Designing a minibinder against a SIMPL domain-containing protein

The target is a SIMPL domain-containing protein from Micrococcaceae, possibly a single domain of it: MSKKKFITMNGSATVSEVPDLMSISLAIEARHDQAQGAYSLVAQRSTDMISALSSHTPLVKLATTGIGLRSRTSWHNEENVVVGYEADTSLQLTGVGIEEVSEVLAVALAAGGDYLRINSVTAEVSDPLPAQYQARELAFNDARAKAKQLAALAGCSLGSTLSVKEIRGAVPGPVLRAKAAVMAESSMPVVAGEQELSVHVEVSWELISATKN

The starting design is a 66-residue minibinder: MEEVSPSGGQLIIRIKFDNISPRQKQRFIIRLLKDLKDNFKDYNFLAMHMRDNTLIFRFFRRRKSS

Structure prediction before any mutation:
Amino acid sequence: MSKKKFITMNGSATVSEVPDLMSISLAIEARHDQAQGAYSLVAQRSTDMISALSSHTPLVKLATTGIGLRSRTSWHNEENVVVGYEADTSLQLTGVGIEEVSEVLAVALAAGGDYLRINSVTAEVSDPLPAQYQARELAFNDARAKAKQLAALAGCSLGSTLSVKEIRGAVPGPVLRAKAAVMAESSMPVVAGEQELSVHVEVSWELISATKN
Amino acid sequence: MEEVSPSGGQLIIRIKFDNISPRQKQRFIIRLLKDLKDNFKDYNFLAMHMRDNTLIFRFFRRRKSS
């Protein structure tokens, strides 16, 4: 009975991509003396804007938030006085072609008028799979190259692959949301739309001893 | 020998508006975005956002491979 020797090695790779699409965040905001009036104005304007955008750019994906409603106050004679109501809603456009951005926004402005707010335009990558595949290949090759070097130092060569495990690297979601909230007052690099993808793997190989003379 | 690596620097442009109507502000933003394909020579557009009457553009520097 022989006991197999093996080596375990981590590999990693980062791949960059050039963005090919844009994501646009818009808002509609309206004021009224009454809460129902503010709500109704936003509902009507957002419906009109969504209709115009859908007709003009049918391939662009549209998503909207619910309508937020709040009282407006003002400082008068050392007290907070309710002076009216404000409603707003947000619209997210995704899949916008780079060459289409100004035209899409012009349509939105024509429909939204003085009620439109352009919150952001962010670059995005339409298809992340090719970069993901490339990063996996590079990460595996990185692990193999290092393992081969260490095996040779130990008087061995690499044999069969015994295991392959992809290790999840980045902590998405909650961390990005928290950083985005804080970084609204600061500069990059925590903004979504970073075009780098990292992959980490752990690979094990059988070690084959060199034959002695 | 001297190792040369490109800087991963960002370009951040801030434009603060003063005494401008909401419509004029949005028209200005649209005009700026229309010219995005004429971006700065060594930079690619990353994001634009509006905050408290300040328009912020971010670009990242294109990195050279070695």
């Amino acid at each position: 009975m022989s006991k197999k020797k093996f080596i375990t090695m981590n590999g990693s790779a980062t791949v960059s991509e050039v963005p090919d699409l844009m994501s646009i965040s818009l808002a509609i905001e309206a004021r009224h003396d009454q809460a129902q009036g503010a709500y109704s104005l936003v509902a009507q304007r957002s419906t009109d804007m969504i209709s115009a955008l859908s007709s003009h750019t049918p391939l662009v994906k549209l998503a909207t938030t619910g309508i937020g409603l709040r009282s407006r106050t003002s400082w008068h004679n050392e007290e907070n006085v309710v002076v009216g109501y404000e409603a707003d809603t947000s619209l997210q456009l995704t899949g916008v072609g780079i060459e289409e951005v100004s035209e899409v926004l012009a349509v939105a402005l024509a429909a939204g008028g003085d009620y439109l707010r352009i919150n952001s335009v962010t670059a995005e990558v339409s298809d992340p799979l090719p970069a993901q595949y490339q990063a996996r290949e590079l990460a595996f090759n990185d692990a193999r190259a290092k393992a081969k070097q260490l095996a040779a130092l130990a008087g061995c060569s690499l044999g069969s692959t015994l295991s392959v495990k992809e290790i999840r690297g980045a902590v998405p979601g909650p961390v990005l949301r928290a950083k985005a909230a804080v970084m609204a007052e600061s500069s990059m690099p925590v903004v979504a739309g970073e075009q780098e993808l990292s992959v980490h793997v752990e690979v094990s190989w059988e070690l084959i001893s060199a034959t002695k003379n | 020998m001297e190792e040369v690596s490109p800087s991963g620097g960002q370009l951040i442009i801030r434009i603060k508006f003063d005494n401008i109507s909401p419509r004029q502000k949005q028209r200005f933003i649209i005009r700026l975005l229309k010219d995005l394909k004429d971006n700065f020579k060594d930079y690619n557009f990353l994001a634009m956002h509006m905050r408290d009457n300040t328009l912020i553009f971010r670009f990242f520097r294109r990195r050279k491979s070695s």

The binder's second strand pairs with a target strand, with binder Leu46, Met48 and Met50 making backbone hydrogen bonds to target Ala123, Val121 and Asn119. The binder's helix lies against the target helix bearing Ser102, Leu105 and Leu109. Near its ends, binder Arg23 and Lys37 form salt bridges with target Asp114 and Glu99.

All structures and binding outcomes here are computed, not measured. Each mutant edits the running best, initially the starting design, and is compared with it.

1. The first mutant combines Q10R, L46M and M48L. Binder Gln10 has no steady target contact, Leu46 pairs with target Ala123, and Met48 pairs with Val121 while touching Ser120. These edits yield a binder predicted to grip the target far less firmly than the running best. No reliable bound position emerges. Backbone hydrogen bonds need no particular side chain, so they do not explain the loss, and no edit can be singled out.

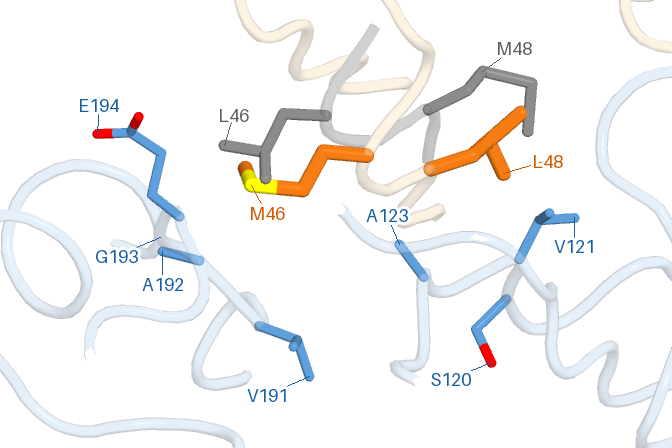
L46M and M48L near target Ser120, Val121 and Ala123, with old side chains gray, new ones orange and target residues blue. Here and below, any dashes link polar atoms that lie close in one sampled model; the description keeps to bonds found in a majority of the models.

2. I30V shortens a binder helix residue that rests against target Ser102, Leu105, Leu109 and Ile118. I'd call it a heavy loser for predicted binding. The mutant finds no convincing placement. Valine is only one carbon smaller, which suggests that this mostly hydrophobic patch needs isoleucine's full reach.

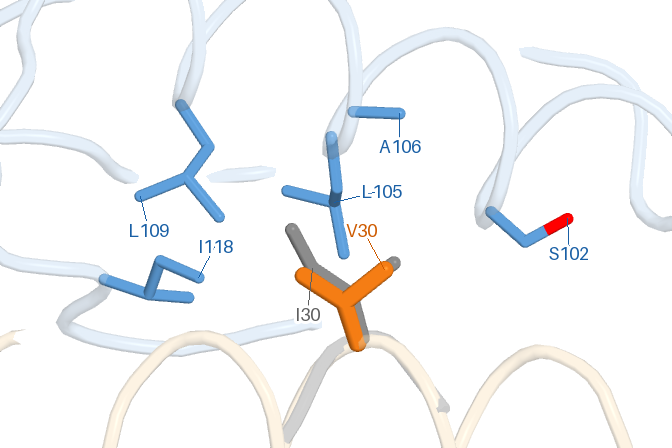
I30V beside target Ser102, Leu105, Leu109 and Ile118.

3. F45V removes a ring from the binder's second strand, where it lies against target Met22 and Val121. The mutant underperforms the running best by a wide margin in the predictions. Its docking is uncertain, probably because valine is too short to cover these two nonpolar side chains.

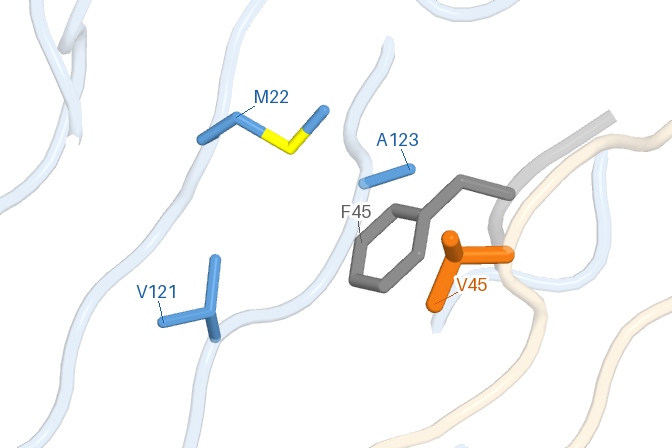
V45 from the F45V mutant, overlaid on the starting pose near target Met22, Val121 and Ala123.

4. Q26Y, A47V and M50Y come together. Binder Gln26 touches target Leu109, Arg117 and Ile118, and hydrogen-bonds to the Ile118 backbone. Ala47 meets target Thr122, and Met50 pairs with Asn119. Predicted affinity goes sharply down, and no dependable complex forms. The larger side chains at 26 and 47 may crowd the interface, though neither is tested alone.

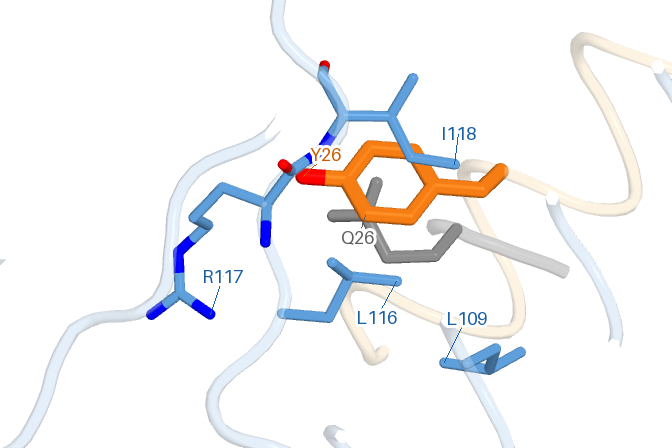
Q26Y overlaid on the starting pose near target Leu109, Arg117 and Ile118.

5. This mutant carries I12S, L46F and F60L. Binder Ile12 and Phe60 have no steady hold on the target, while Leu46 pairs with target Ala123. Set against the running best, its computed binding is far inferior. With no trustworthy pose, the cause is open. A polar serine might weaken the binder's own sheet, or the new ring might fit poorly.

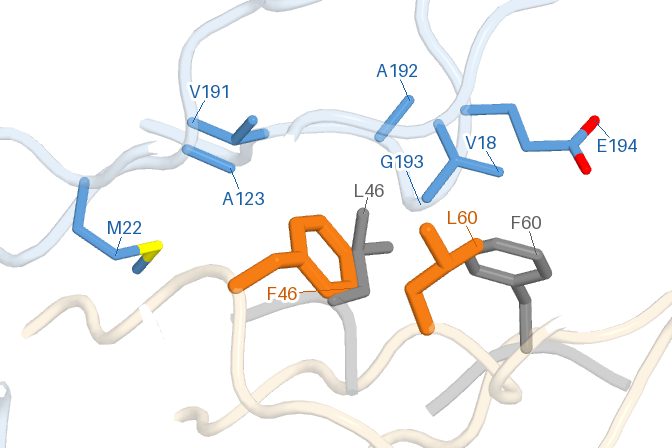
L46F and F60L near target Val18, Met22, Ala123 and Gly193.

6. H49F changes a binder strand residue that touches target Ser120. Carrying it, the binder is expected to attach much less firmly. The model cannot settle on a bound arrangement. The rings are similar in size, and the one known contact does not explain so large a loss.

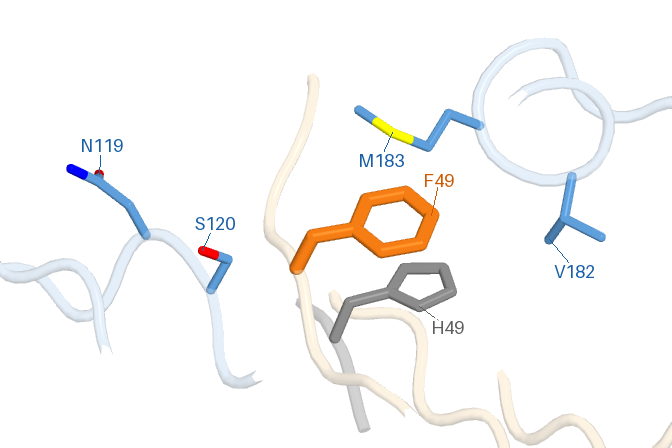
H49F near target Asn119 and Ser120.

7. I30F, L33M and F45W are made together. Binder Ile30 sits against the target helix, Leu33 grazes target Val101, Leu105 and Val121, and Phe45 covers Met22 and Val121. The edits yield a binder predicted to grip far less firmly, with no credible docking. Positions 30 and 45 have now fared badly with both smaller and larger residues. That hints at a close fit, although this mutant cannot apportion blame.

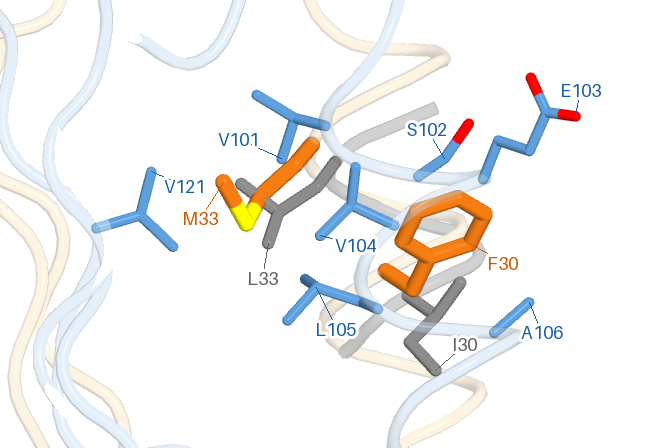
I30F and L33M overlaid on the starting pose near target Val101, Ser102, Leu105 and Val121.

8. The edits are Q26E, A47E and R51Q. Binder Gln26 hydrogen-bonds to the backbone of target Ile118, Ala47 touches Thr122, and Arg51 has no lasting partner. I'd call the set a heavy loser for predicted binding. No clear pose results. Partly burying two negative charges could be costly, especially beside nonpolar target Leu109 and Ile118.

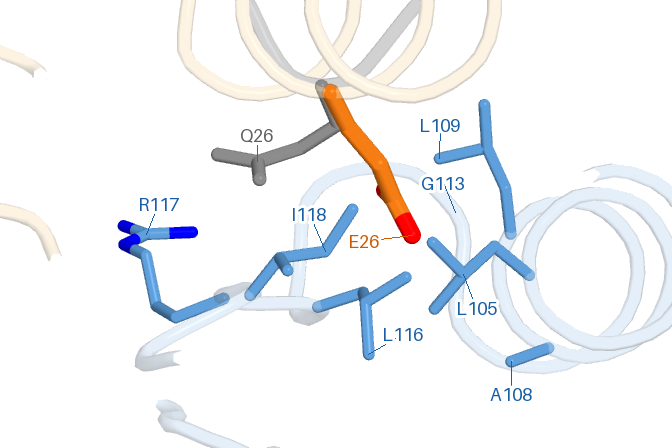
Q26E overlaid on the starting pose near target Leu109, Arg117 and Ile118.

9. This mutant combines Q26A, N44R and L46M. Binder Gln26 lies against target Leu109, Arg117 and Ile118, Asn44 has no steady contact, and Leu46 pairs with Ala123. It plainly outperforms the running best in the predictions, and all three edits are carried forward. The pose shifts. Ala26 touches target Leu109, Arg44 brushes Val18 and Pro19, and Met46 keeps its backbone pairing while packing against Pro19, Ala123 and Gln195. Binder Arg23 now packs against target Asp114 and Phe60 reaches Gly193, though Ile30 leaves Ile118. A small residue at 26 may let the helix settle while methionine extends the strand's contact. L46M also appeared in mutant 1, so it guarantees nothing by itself.

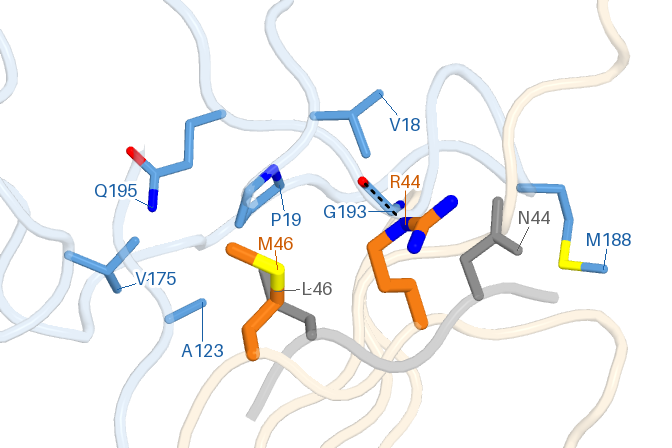
L46M and N44R near target Val18, Pro19, Ala123 and Gln195.

10. H49F is tried on the new running best, where binder His49 still touches target Ser120. Predicted affinity drops steeply. Phe49 does contact target Ser120, Thr122 and Pro189, so the contacts do not account for the result. Touching more residues need not mean a better interface.

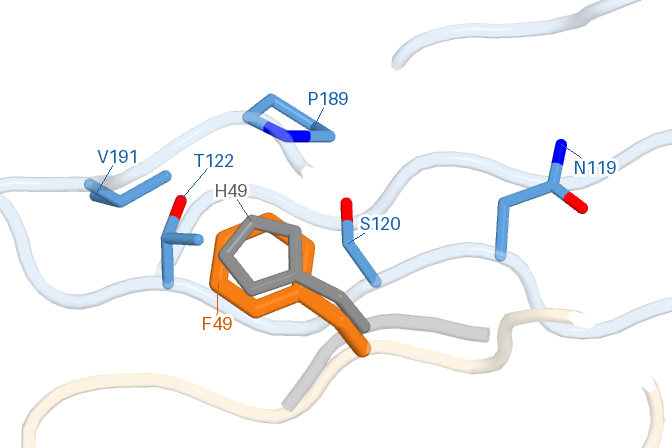
H49F among target Ser120, Thr122 and Pro189.

11. R27E, H49F and F60Q are combined. Binder Arg27 skims target Leu109, His49 touches Ser120, and Phe60 lies against Ala192, Gly193 and Glu194. Set against the running best, the mutant's computed binding is clearly superior, and all three edits are kept. Glu27 still only skims Leu109, and Gln60 has no steady contact. Phe49 meets target Ser120, Thr122 and Val191, while binder Arg58 gains a hydrogen bond to the Val191 backbone. Since H49F lost twice alone, its companions evidently matter. Perhaps removing the ring at 60 lets the target loop around Val191 lie differently.

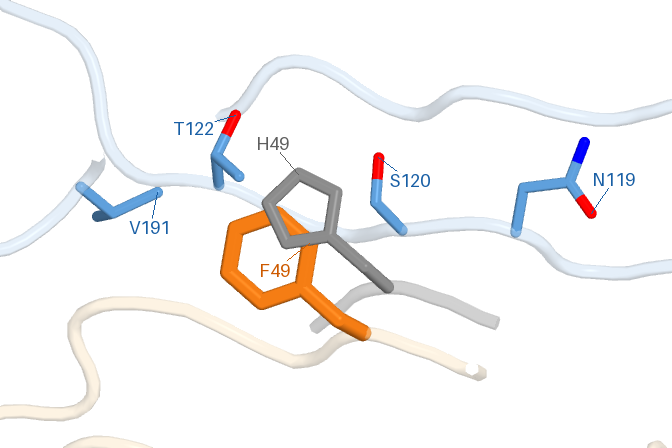
H49F among target Ser120, Thr122 and Val191.

12. A47W enlarges a binder residue tucked against target Thr122 and Val191. Carrying it, the binder is expected to attach less firmly. Trp47 keeps only Thr122. Binder Phe49 loses Thr122, and Arg58 loses its hydrogen bond to Val191. The bulky ring probably pushes the target loop away.

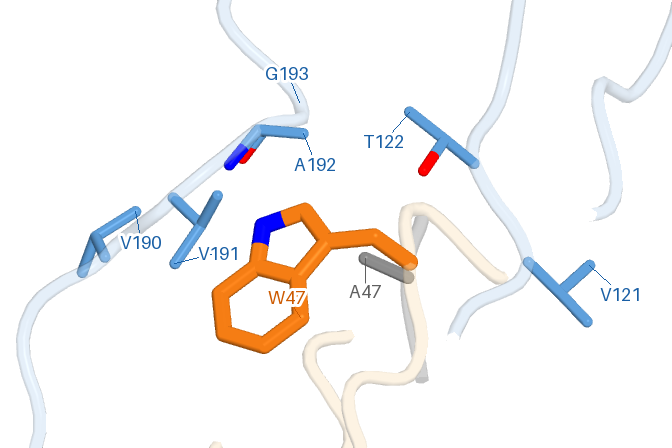
A47W near target Thr122 and Val191.

13. This mutant carries P6M, E27G and A47G. Binder Pro6 grazes target Glu196, Glu27 grazes Leu109, and Ala47 sits against Thr122 and Val191. The edits yield a binder predicted to grip far less firmly. Met6 has no steady contact, Gly27 still grazes Leu109, and Gly47 only brushes Val121 and Thr122. Binder Pro22 loses target Arg117, and both Phe49 and Arg58 lose Val191. Glycine tends to loosen helices and strands, and at 47 it removes a methyl group that seems to suit the space.

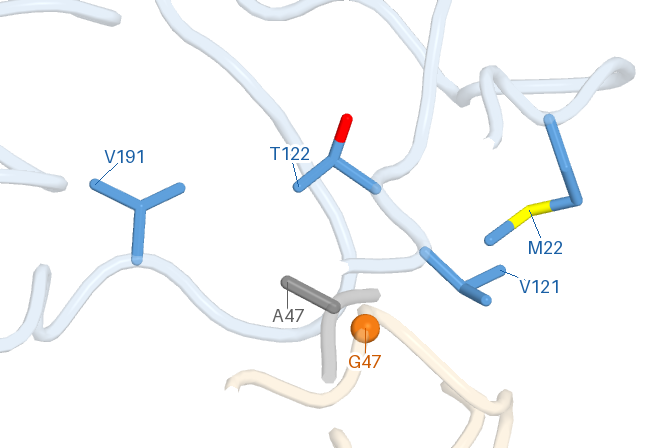
A47G near target Val121, Thr122 and Val191.

14. L33F changes a binder helix residue that only lightly touches target Val101, Ser102, Leu105 and Val121. I'd call it a clear winner for predicted binding, and it is carried forward. Phe33 packs against all four and reaches target Ile98. Binder Ile30 gains target Ala106 and Phe45 gains Ile98, although Arg58 gives up its hydrogen bond to Val191. The ring likely fills a hydrophobic hollow between the target's helix and strand that leucine left partly empty.

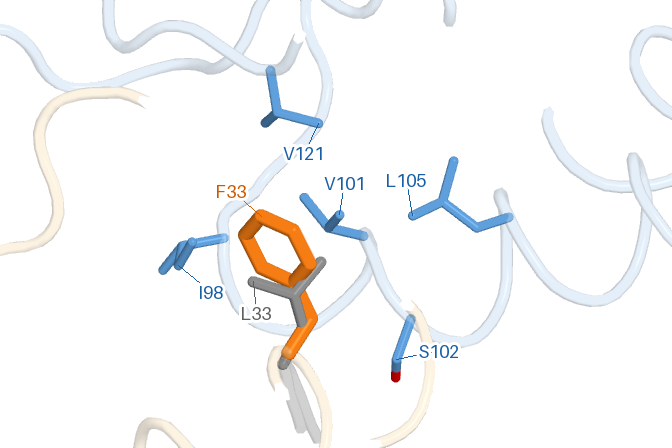
L33F among target Ile98, Val101, Ser102, Leu105 and Val121.

15. I30H replaces the binder residue lying against target Ser102, Leu105, Ala106 and Leu109. The mutant falls far short of the running best in the predictions and has no reliable bound position. A polar ring seems ill suited to this greasy surface. Together with the valine and phenylalanine mutants, it suggests that shape matters here as well as hydrophobicity.

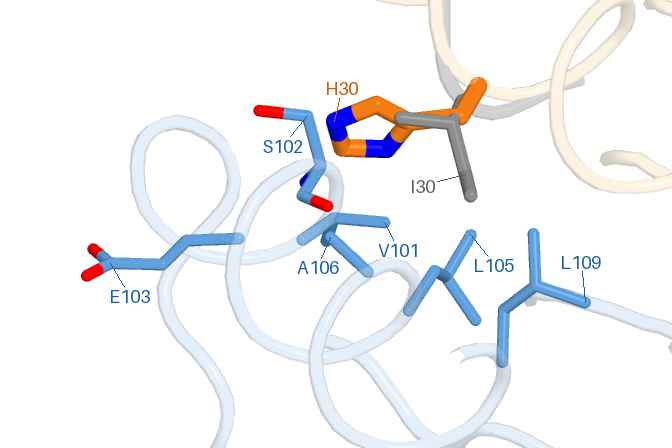
I30H overlaid on the earlier design's pose near target Ser102, Leu105, Ala106 and Leu109.

The best design overall is mutant 14, carrying Q26A, R27E, L33F, N44R, L46M, H49F and F60Q. Its interface is confidently modelled, and its predicted binding is far better than the starting design's.

Its sequence is: MEEVSPSGGQLIIRIKFDNISPRQKAEFIIRLFKDLKDNFKDYRFMAMFMRDNTLIFRFQRRRKSS

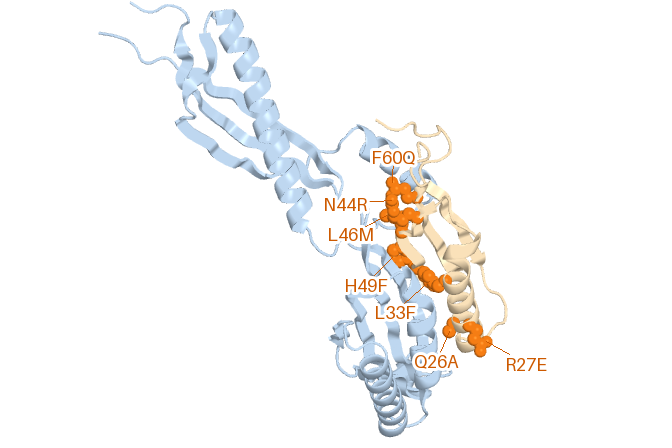
The whole final complex, with the target pale blue, the binder pale orange and side chains that differ from the start as orange spheres.

The predictions favor a binder that pairs a strand with target Asn119, Val121 and Ala123, through binder positions 50, 48 and 46, and fills the neighboring hydrophobic surface. They favor isoleucine at 30 against target Leu105 and Leu109, phenylalanine at 33 between Ile98, Leu105 and Val121, and phenylalanine at 45 over Met22. Alanine suits 47, beside target Thr122 and Val191. Ala26, Arg44 and Met46 are supported only as a group, and Phe49 only alongside Glu27 and Gln60. At the rim, the best model has salt bridges from binder Arg23 to target Asp114 and from binder Arg58 to target Glu194.

The predictions argue against a smaller or polar residue at 30, valine at 45, tryptophan at 47 and H49F alone. More tentatively, since these came with other edits, they discourage bulk or negative charge at 26, larger rings at 30 and 45, and glycine in the contacting helix or strand.